# Nanobody Design Against a Bacterial Nucleotidyltransferase Domain-Containing Protein

The target is a bacterial nucleotidyltransferase domain-containing protein: MKRIEDIDTGLKPQVIAAIRGVLLEYPEIESAILYGSRATGQWRRASDIDLTLTGKSLTYARLCEIDYELDELLLPWKIDLSILHQIKNPELVRRIEIDGVLLYEAHTKDETVTPSVSGNTS

The starting nanobody, numbered sequentially along its chain, is: QVQLQESGGGLVQPGGSLRLSCAASGSISIILLMGWYRQPPGKQREWVATINYLLRPFYADSVKGRFAISRDNAKNTVYLQMNDLKPEDTAVYYCNALQGEDFSWGQGTQVTVSS

Co-folded model of the target and the binder:
Amino acid sequence: MKRIEDIDTGLKPQVIAAIRGVLLEYPEIESAILYGSRATGQWRRASDIDLTLTGKSLTYARLCEIDYELDELLLPWKIDLSILHQIKNPELVRRIEIDGVLLYEAHTKDETVTPSVSGNTS
Amino acid sequence: QVQLQESGGGLVQPGGSLRLSCAASGSISIILLMGWYRQPPGKQREWVATINYLLRPFYADSVKGRFAISRDNAKNTVYLQMNDLKPEDTAVYYCNALQGEDFSWGQGTQVTVSS
């Protein structure tokens, strides 16, 4: 998957850092994927930030908390937030897989993952 | 149209401190983000720190714990307190602001850390 540093999304590093700063506070988040017009290079100045999260432990209640914290950044763009494995539209999932840009990736804490499940993504 | 003016740069010894200031003027409403970038000699400009209108700060890993960003919303001014300065902190420091969807940049102030 392409990394956000390598793509012209129209988002300056301080905007990306602000978003990452919120996501860092939620250990349930494994990654955040930017998609839509900003990921494809077809953005306008007013384009939304279409963002989907990965993480086995993410819940709708947690998503609402994250959404509230992102709103508190007071950015001028709407952040459309979702959980990837909860998206029901298969065409949208395919577009995210093709065009998605990695905005955030969590580091696993330096503790054992045993007896952790082998599948960290699904 | 926001205009930004940095001040406070200079020459300092390693381990020393400097405080940068940046005042905004022009057509000001609500400046959503204020912050600092730097350009080391021969390198690309890199992000340092940002603070939002609600005073929530964000830092690059290289400066966490050494630098502190703050802002005065009444004066439309952002500050960068730089402590425990190292030779690798030598750069031109640029102020940056986001109002609406528009980013504005200052002209920069030189910080040199040398014995």

All structures and binding effects described here are computed estimates, and none has been measured.

## Contacts with the target's Leu73–Trp77 loop

The first candidate applies Leu33Arg + Leu98Lys to the starting design, which serves as the template. Binder Leu33, in CDR1, rests on target Leu75, and Leu98, in CDR3, on target Pro76 and Trp77. In the prediction, the pair seems to hurt binding severely. No reliable complex emerges. Charged groups probably suit this nonpolar patch poorly, although the two effects cannot be separated.

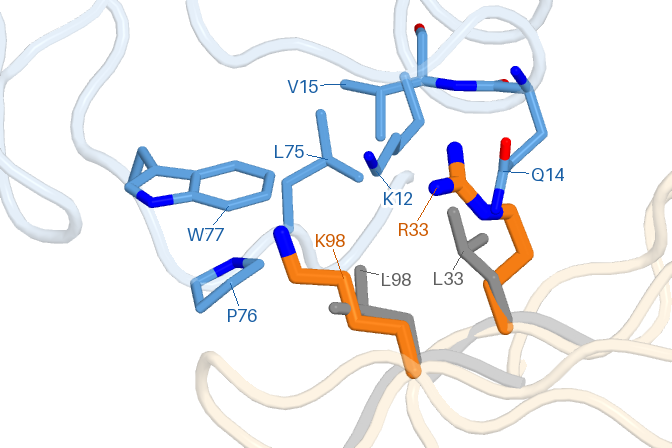
Leu33Arg + Leu98Lys laid onto the template's pose, with old side chains in gray, new ones in orange, and target Gln14, Leu75, Pro76 and Trp77 in blue. Only one of the repeated predictions is pictured each time, with dashes for its possible hydrogen bonds; the discussion ignores those that don't recur across predictions.

Asn52Phe alters a CDR2 residue that only grazes target Glu72 and Leu73. The variant is predicted to bind far more weakly than the template. Its placement is uncertain, perhaps because a phenyl ring needs more room than this position offers.

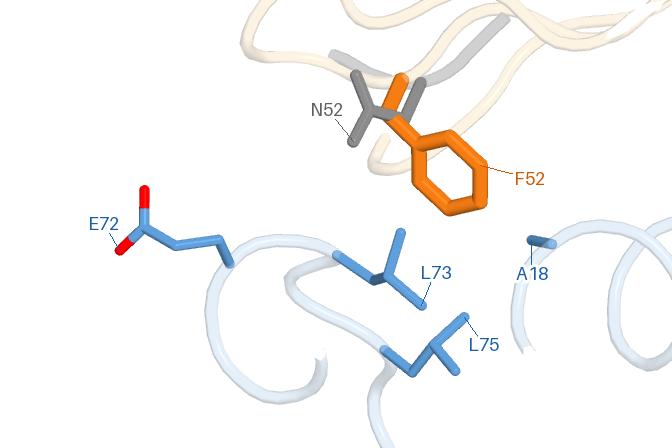
Asn52Phe beside target Glu72, Leu73 and Leu75.

Leu32Ile + Phe58Tyr changes a CDR1 leucine lying against target Pro76 and a CDR2 ring lying against target Ala18 and Leu73. This candidate is expected to be the weaker binder. It has no dependable binding geometry, so either the shifted branch or the added hydroxyl could be responsible.

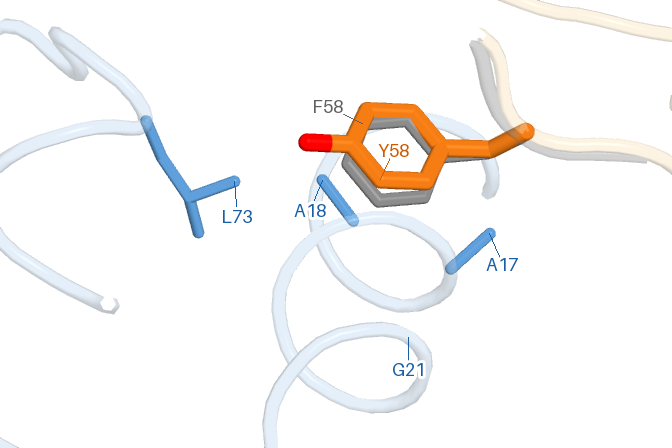
Phe58Tyr laid onto the template's pose near target Ala18 and Leu73.

Leu33Ile revisits the contact with target Leu75. The modelled binder now engages the target much less readily, and its position is unresolved. Isoleucine is just as nonpolar as leucine but branches closer to the backbone, which suggests that shape matters here.

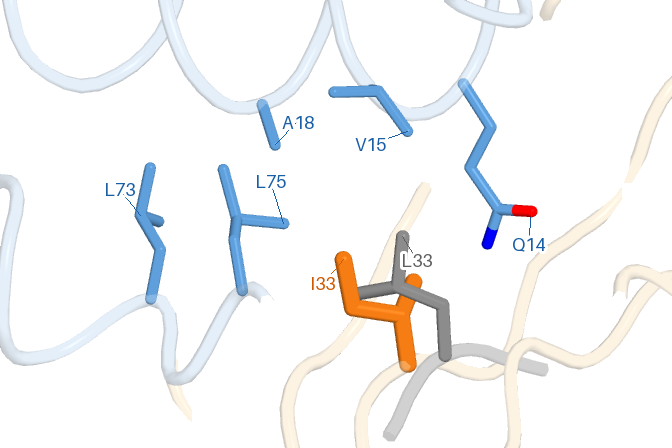
Leu33Ile near target Val15, Leu73 and Leu75.

Leu98Ile makes the same exchange against target Pro76 and Trp77. Of the two designs, the template is predicted to be much the better binder. The variant cannot be placed with confidence; its branch may keep it from settling against the two rings as leucine does.

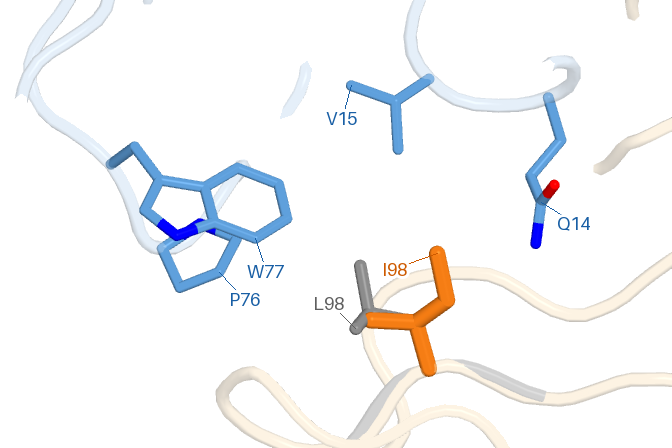
Leu98Ile laid onto the template's pose beside target Pro76 and Trp77.

## Around target Gln14

Asn96Gln lengthens a CDR3 side chain that hydrogen-bonds to target Gln14. It is predicted to reduce affinity sharply, and no credible arrangement is found. Hydrogen bonds depend on distance and angle, so an extra methylene may carry the amide past its partner.

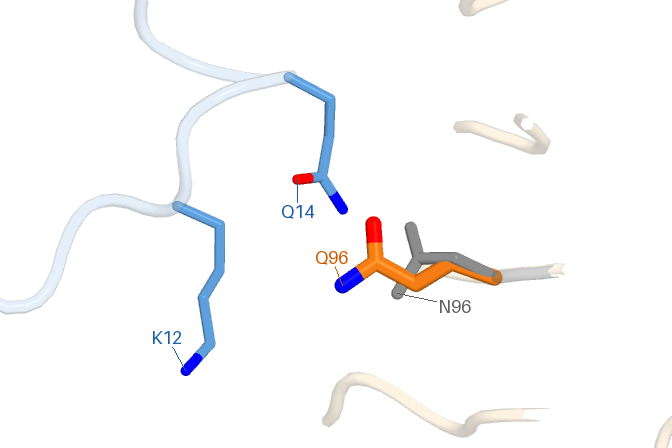
Asn96Gln laid onto the template's pose near target Lys12 and Gln14.

Phe103Asn replaces a CDR3 ring nestled among target Lys12, Gln14, Val15 and Trp77. The mutation seems to hurt modelled binding badly. The complex becomes ill-defined, plausibly because a small amide cannot cover the same surface.

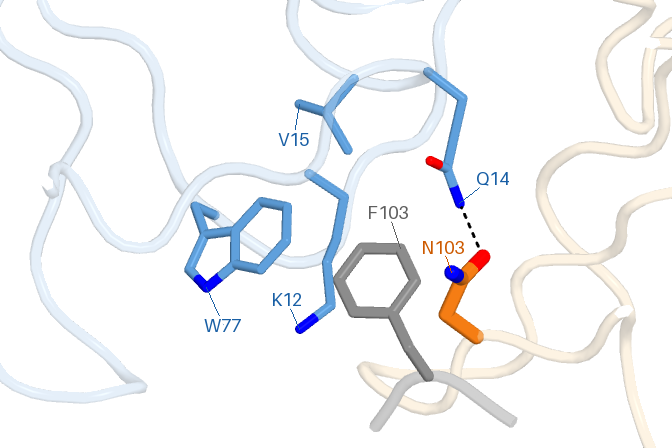
Phe103Asn among target Lys12, Gln14, Val15 and Trp77.

Thr50Glu changes a CDR2 residue that sits against target Gln14. Set against the template, the variant binds far more weakly in the prediction. No trustworthy structure results. Binder Tyr37, Trp47, Asn96 and Phe103 already surround Gln14, probably leaving little space or water for a long, charged side chain.

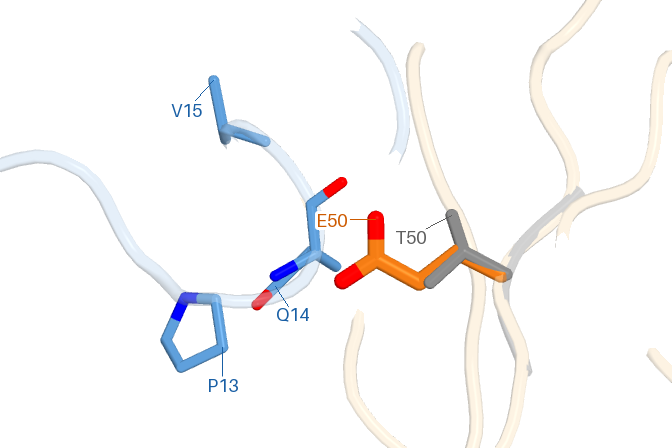
Thr50Glu laid onto the template's pose near target Pro13, Gln14 and Val15.

## CDR2 and CDR3 along the target's loop

Asn52Ser shortens the residue that brushes target Glu72 and Leu73. The candidate is predicted to be the stronger binder and becomes the template. Ser52 makes no steady contact itself, but its neighbors gain some: Tyr53 with target Leu74, Leu54 with Glu72, and Arg56 with Val22. A smaller side chain apparently lets CDR2 settle closer, consistent with the result for phenylalanine.

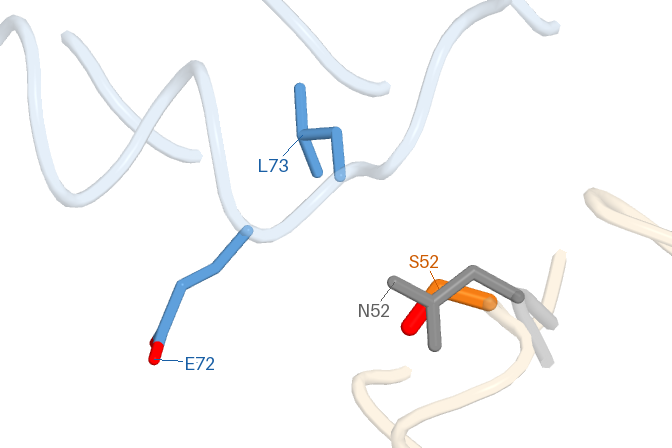
Asn52Ser beside target Glu72 and Leu73.

Leu54Arg + Gly100Tyr alters a CDR2 leucine touching target Glu72 and Leu74 and a CDR3 glycine just reaching target Pro76. The binder is now expected to bind less readily. Arg54 keeps both contacts and adds a salt bridge to Glu72, while Tyr100 hardly meets Pro76 and binder Glu101 loses target Ala46. Either mutation could be at fault, but a new salt bridge evidently does not guarantee a gain.

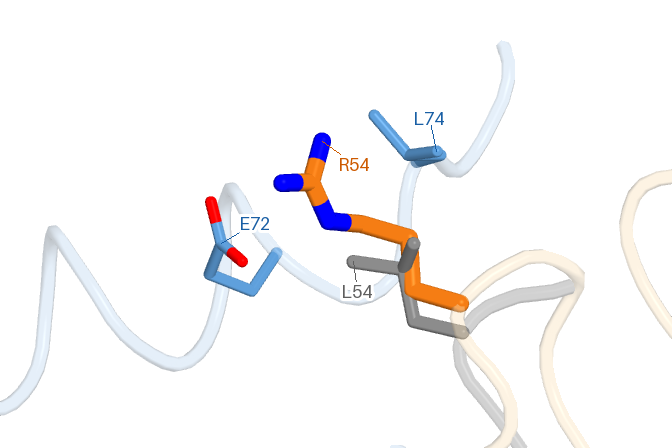
Leu54Arg beside target Glu72 and Leu74.

Tyr53Thr removes a CDR2 ring that leans on target Leu74. Neither design is predicted to bind appreciably better, and the template stays. Thr53 still touches Leu74, although binder Leu32 no longer does. This contact does not appear to need an aromatic ring.

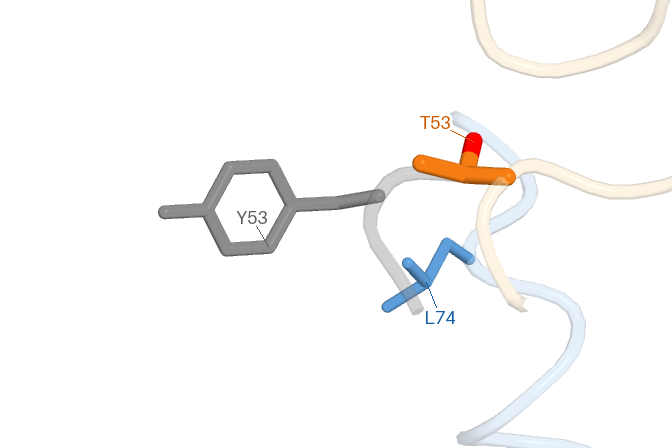
Tyr53Thr next to target Leu74.

## CDR3 against target Lys12, Arg45 and Pro76

Phe103Glu puts an acid in place of the ring contacting target Lys12, Gln14, Val15 and Trp77. It is predicted to reduce affinity. Glu103 touches Lys12 and hydrogen-bonds to Gln14 but gives up Val15 and Trp77. Binder Glu101 gains a hydrogen bond to Trp77 and loses Ala46, while Trp47 loses target Gln14 and Arg56 loses Val22. The polar bonds apparently fail to repay the lost packing.

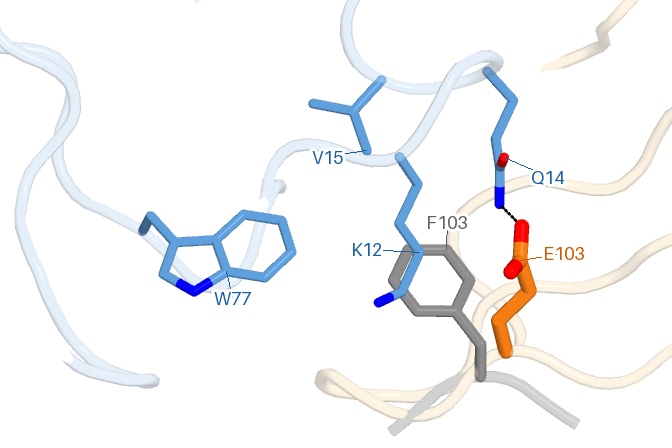
Phe103Glu among target Lys12, Gln14, Val15 and Trp77.

Gly100Val adds a branched side chain where the binder only skims target Pro76. In the prediction, it seems to hurt binding greatly. The variant has no well-defined placement, possibly because valine restricts a backbone shape that CDR3 needs.

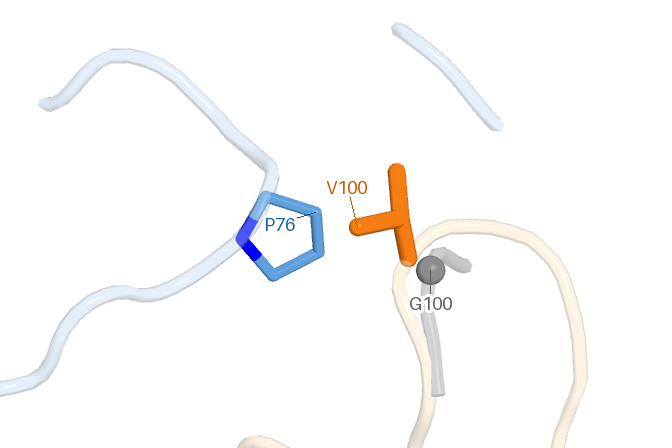
Gly100Val laid onto the template's pose near target Pro76.

Gly100Asp changes the same glycine at the edge of target Pro76. This variant is predicted to bind more tightly and becomes the template. Asp100 still only skims the proline, so the contacts do not explain the gain. One possibility is that aspartate, which is common in turns, supports the loop better than valine does.

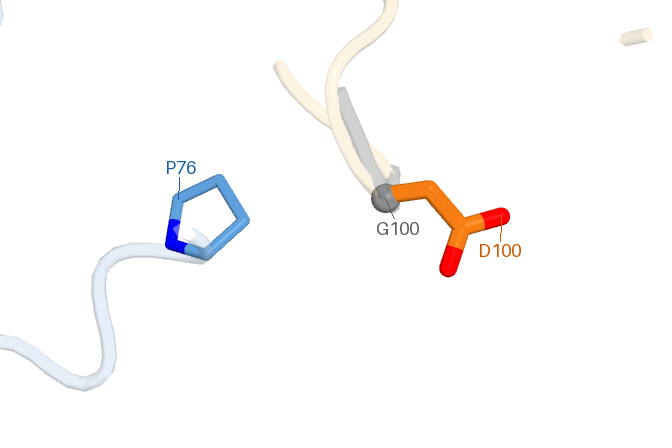
Gly100Asp near target Pro76.

Glu101Tyr replaces a CDR3 residue that lies against target Arg45, Ala46, Pro76 and Trp77 and forms a salt bridge with the arginine. The candidate is the stronger binder in the prediction and is carried forward. Tyr101 gives up the salt bridge but keeps Ala46, Pro76 and Trp77. A broad ring probably suits these nonpolar surfaces well enough to outweigh an exposed charge pair.

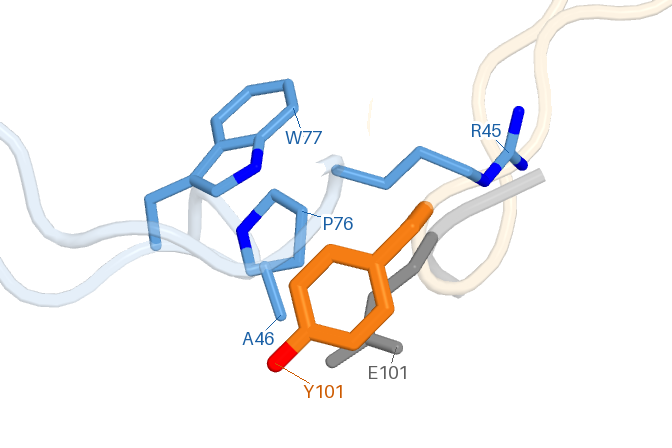
Glu101Tyr among target Arg45, Ala46, Pro76 and Trp77.

## The target's helices and adjoining loops

Ser52Asn restores the original residue where serine only brushes target Leu73. The modelled binder now binds less readily. Asn52 hydrogen-bonds to the backbone of target Glu72 and Leu73, but Tyr53 loses Leu74, Leu54 loses Glu72, and Arg56 loses its salt bridge to Glu25. Asparagine seems to make its own bonds at its neighbors' expense.

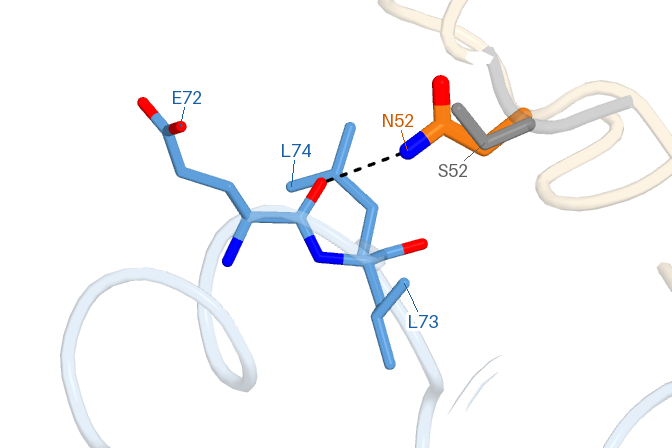
Ser52Asn beside target Glu72, Leu73 and Leu74.

Phe103Thr places a small hydroxyl-bearing residue where the ring meets target Lys12, Gln14, Val15 and Trp77. The template is predicted to be the better binder by a wide margin. Like glutamate, Thr103 touches Lys12 and hydrogen-bonds to Gln14 while losing Val15 and Trp77. Binder Leu33 gains target Val15 and Phe58 gains Val22, but Trp47 loses Pro13 and Thr50 loses Gln14. The rearrangement apparently cannot replace the ring.

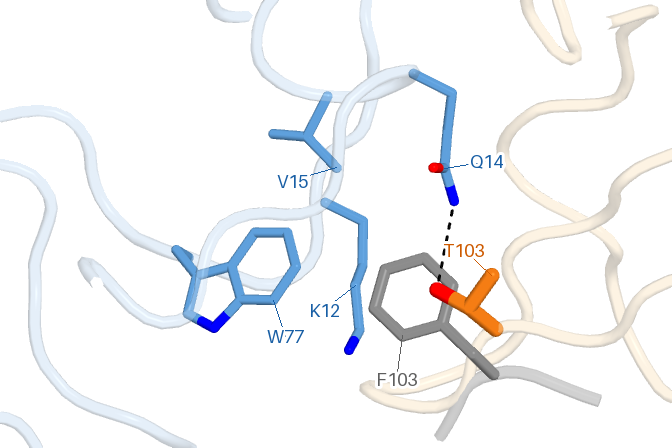
Phe103Thr among target Lys12, Gln14, Val15 and Trp77.

Arg56Asn + Leu98Arg changes both CDR2 and CDR3. Binder Arg56 forms salt bridges with target Glu25 and Glu69, hydrogen-bonds to the Gly21 backbone and touches Val22, while Leu98 rests on target Pro76 and Trp77. The pair is predicted to reduce affinity greatly, and no convincing complex forms. Losing a charge at an acidic site and adding one at a nonpolar site are both plausible causes.

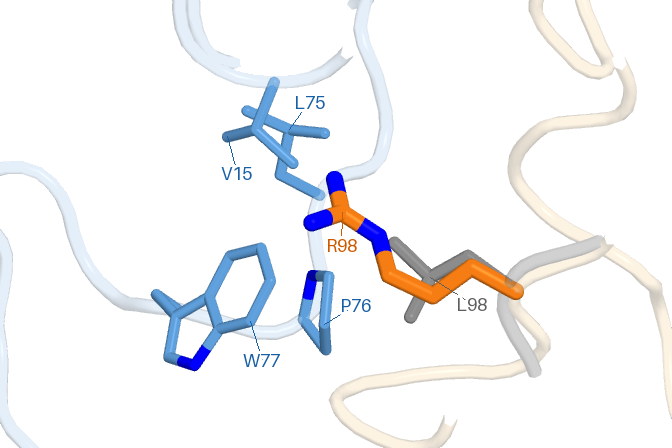
Leu98Arg laid onto the template's pose near target Leu75, Pro76 and Trp77.

Leu32Ala + Phe103Tyr trims the leucine on target Pro76 and adds a hydroxyl to the ring among target Lys12, Gln14, Val15 and Trp77. The pair seems to help predicted binding and is kept. Ala32 only grazes target Leu73, Leu74 and Leu75. Tyr103 loses Trp77 but holds the other contacts and hydrogen-bonds to the Lys12 backbone. Binder Leu33 gains target Gln14 and Val15, while Leu54 loses Leu74. Adding a hydrogen bond while keeping the ring may help, but neither mutation can be credited alone.

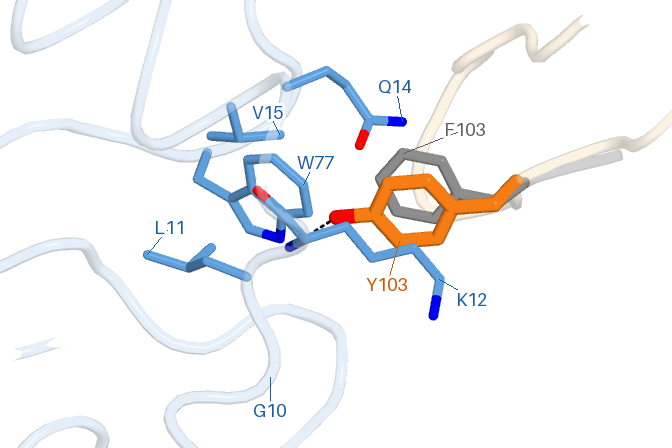
Phe103Tyr among target Lys12, Gln14, Val15 and Trp77.

## The complete interface

The best design carries Leu32Ala + Asn52Ser + Gly100Asp + Glu101Tyr + Phe103Tyr. It is predicted to bind far better than the starting nanobody, with a confidently modelled interface.

Its sequence is: QVQLQESGGGLVQPGGSLRLSCAASGSISIIALMGWYRQPPGKQREWVATISYLLRPFYADSVKGRFAISRDNAKNTVYLQMNDLKPEDTAVYYCNALQDYDYSWGQGTQVTVSS

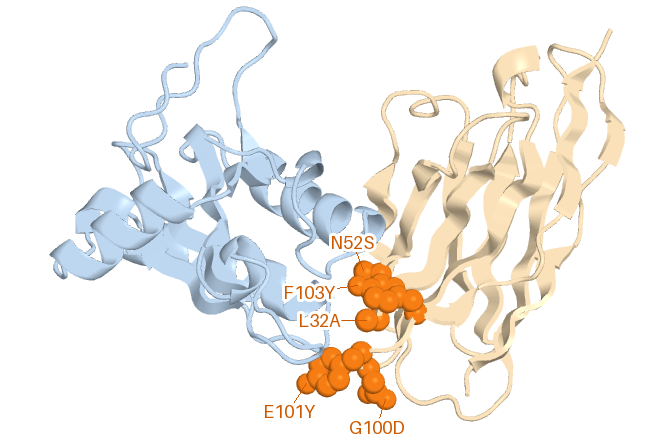
The final complex, with the target in pale blue, the binder in pale orange, and side chains that differ from the start as orange spheres.

The predictions favor a close enclosure of target Gln14, with hydrogen bonds from binder Tyr37 and Asn96 and packing from Leu33, Trp47 and Thr50. They also favor an aromatic ring at binder position 103, against target Lys12, Gln14 and Val15. Longer side chains at 50 and 96, and nonaromatic polar ones at 103, are best avoided.

Along target Leu75, Pro76 and Trp77, the preference is for well-fitted nonpolar surfaces: leucine at binder positions 33 and 98, and tyrosine at 101. Even isoleucine is a poor substitute for those leucines, and every candidate placing a positive charge there fares badly, though always with a second mutation present. Position 100 favors aspartate over glycine and strongly disfavors valine.

In CDR2, the predictions favor a small residue at 52 and accept tyrosine or threonine at 53. The best design retains Phe58 against target Ala18 and Leu73, Arg56 paired with target Glu25 and Glu69, and, in CDR3, Asp102 paired with target Arg45, although none is tested alone. Extra hydrogen bonds or salt bridges are generally not favored when they come at the cost of surrounding packing.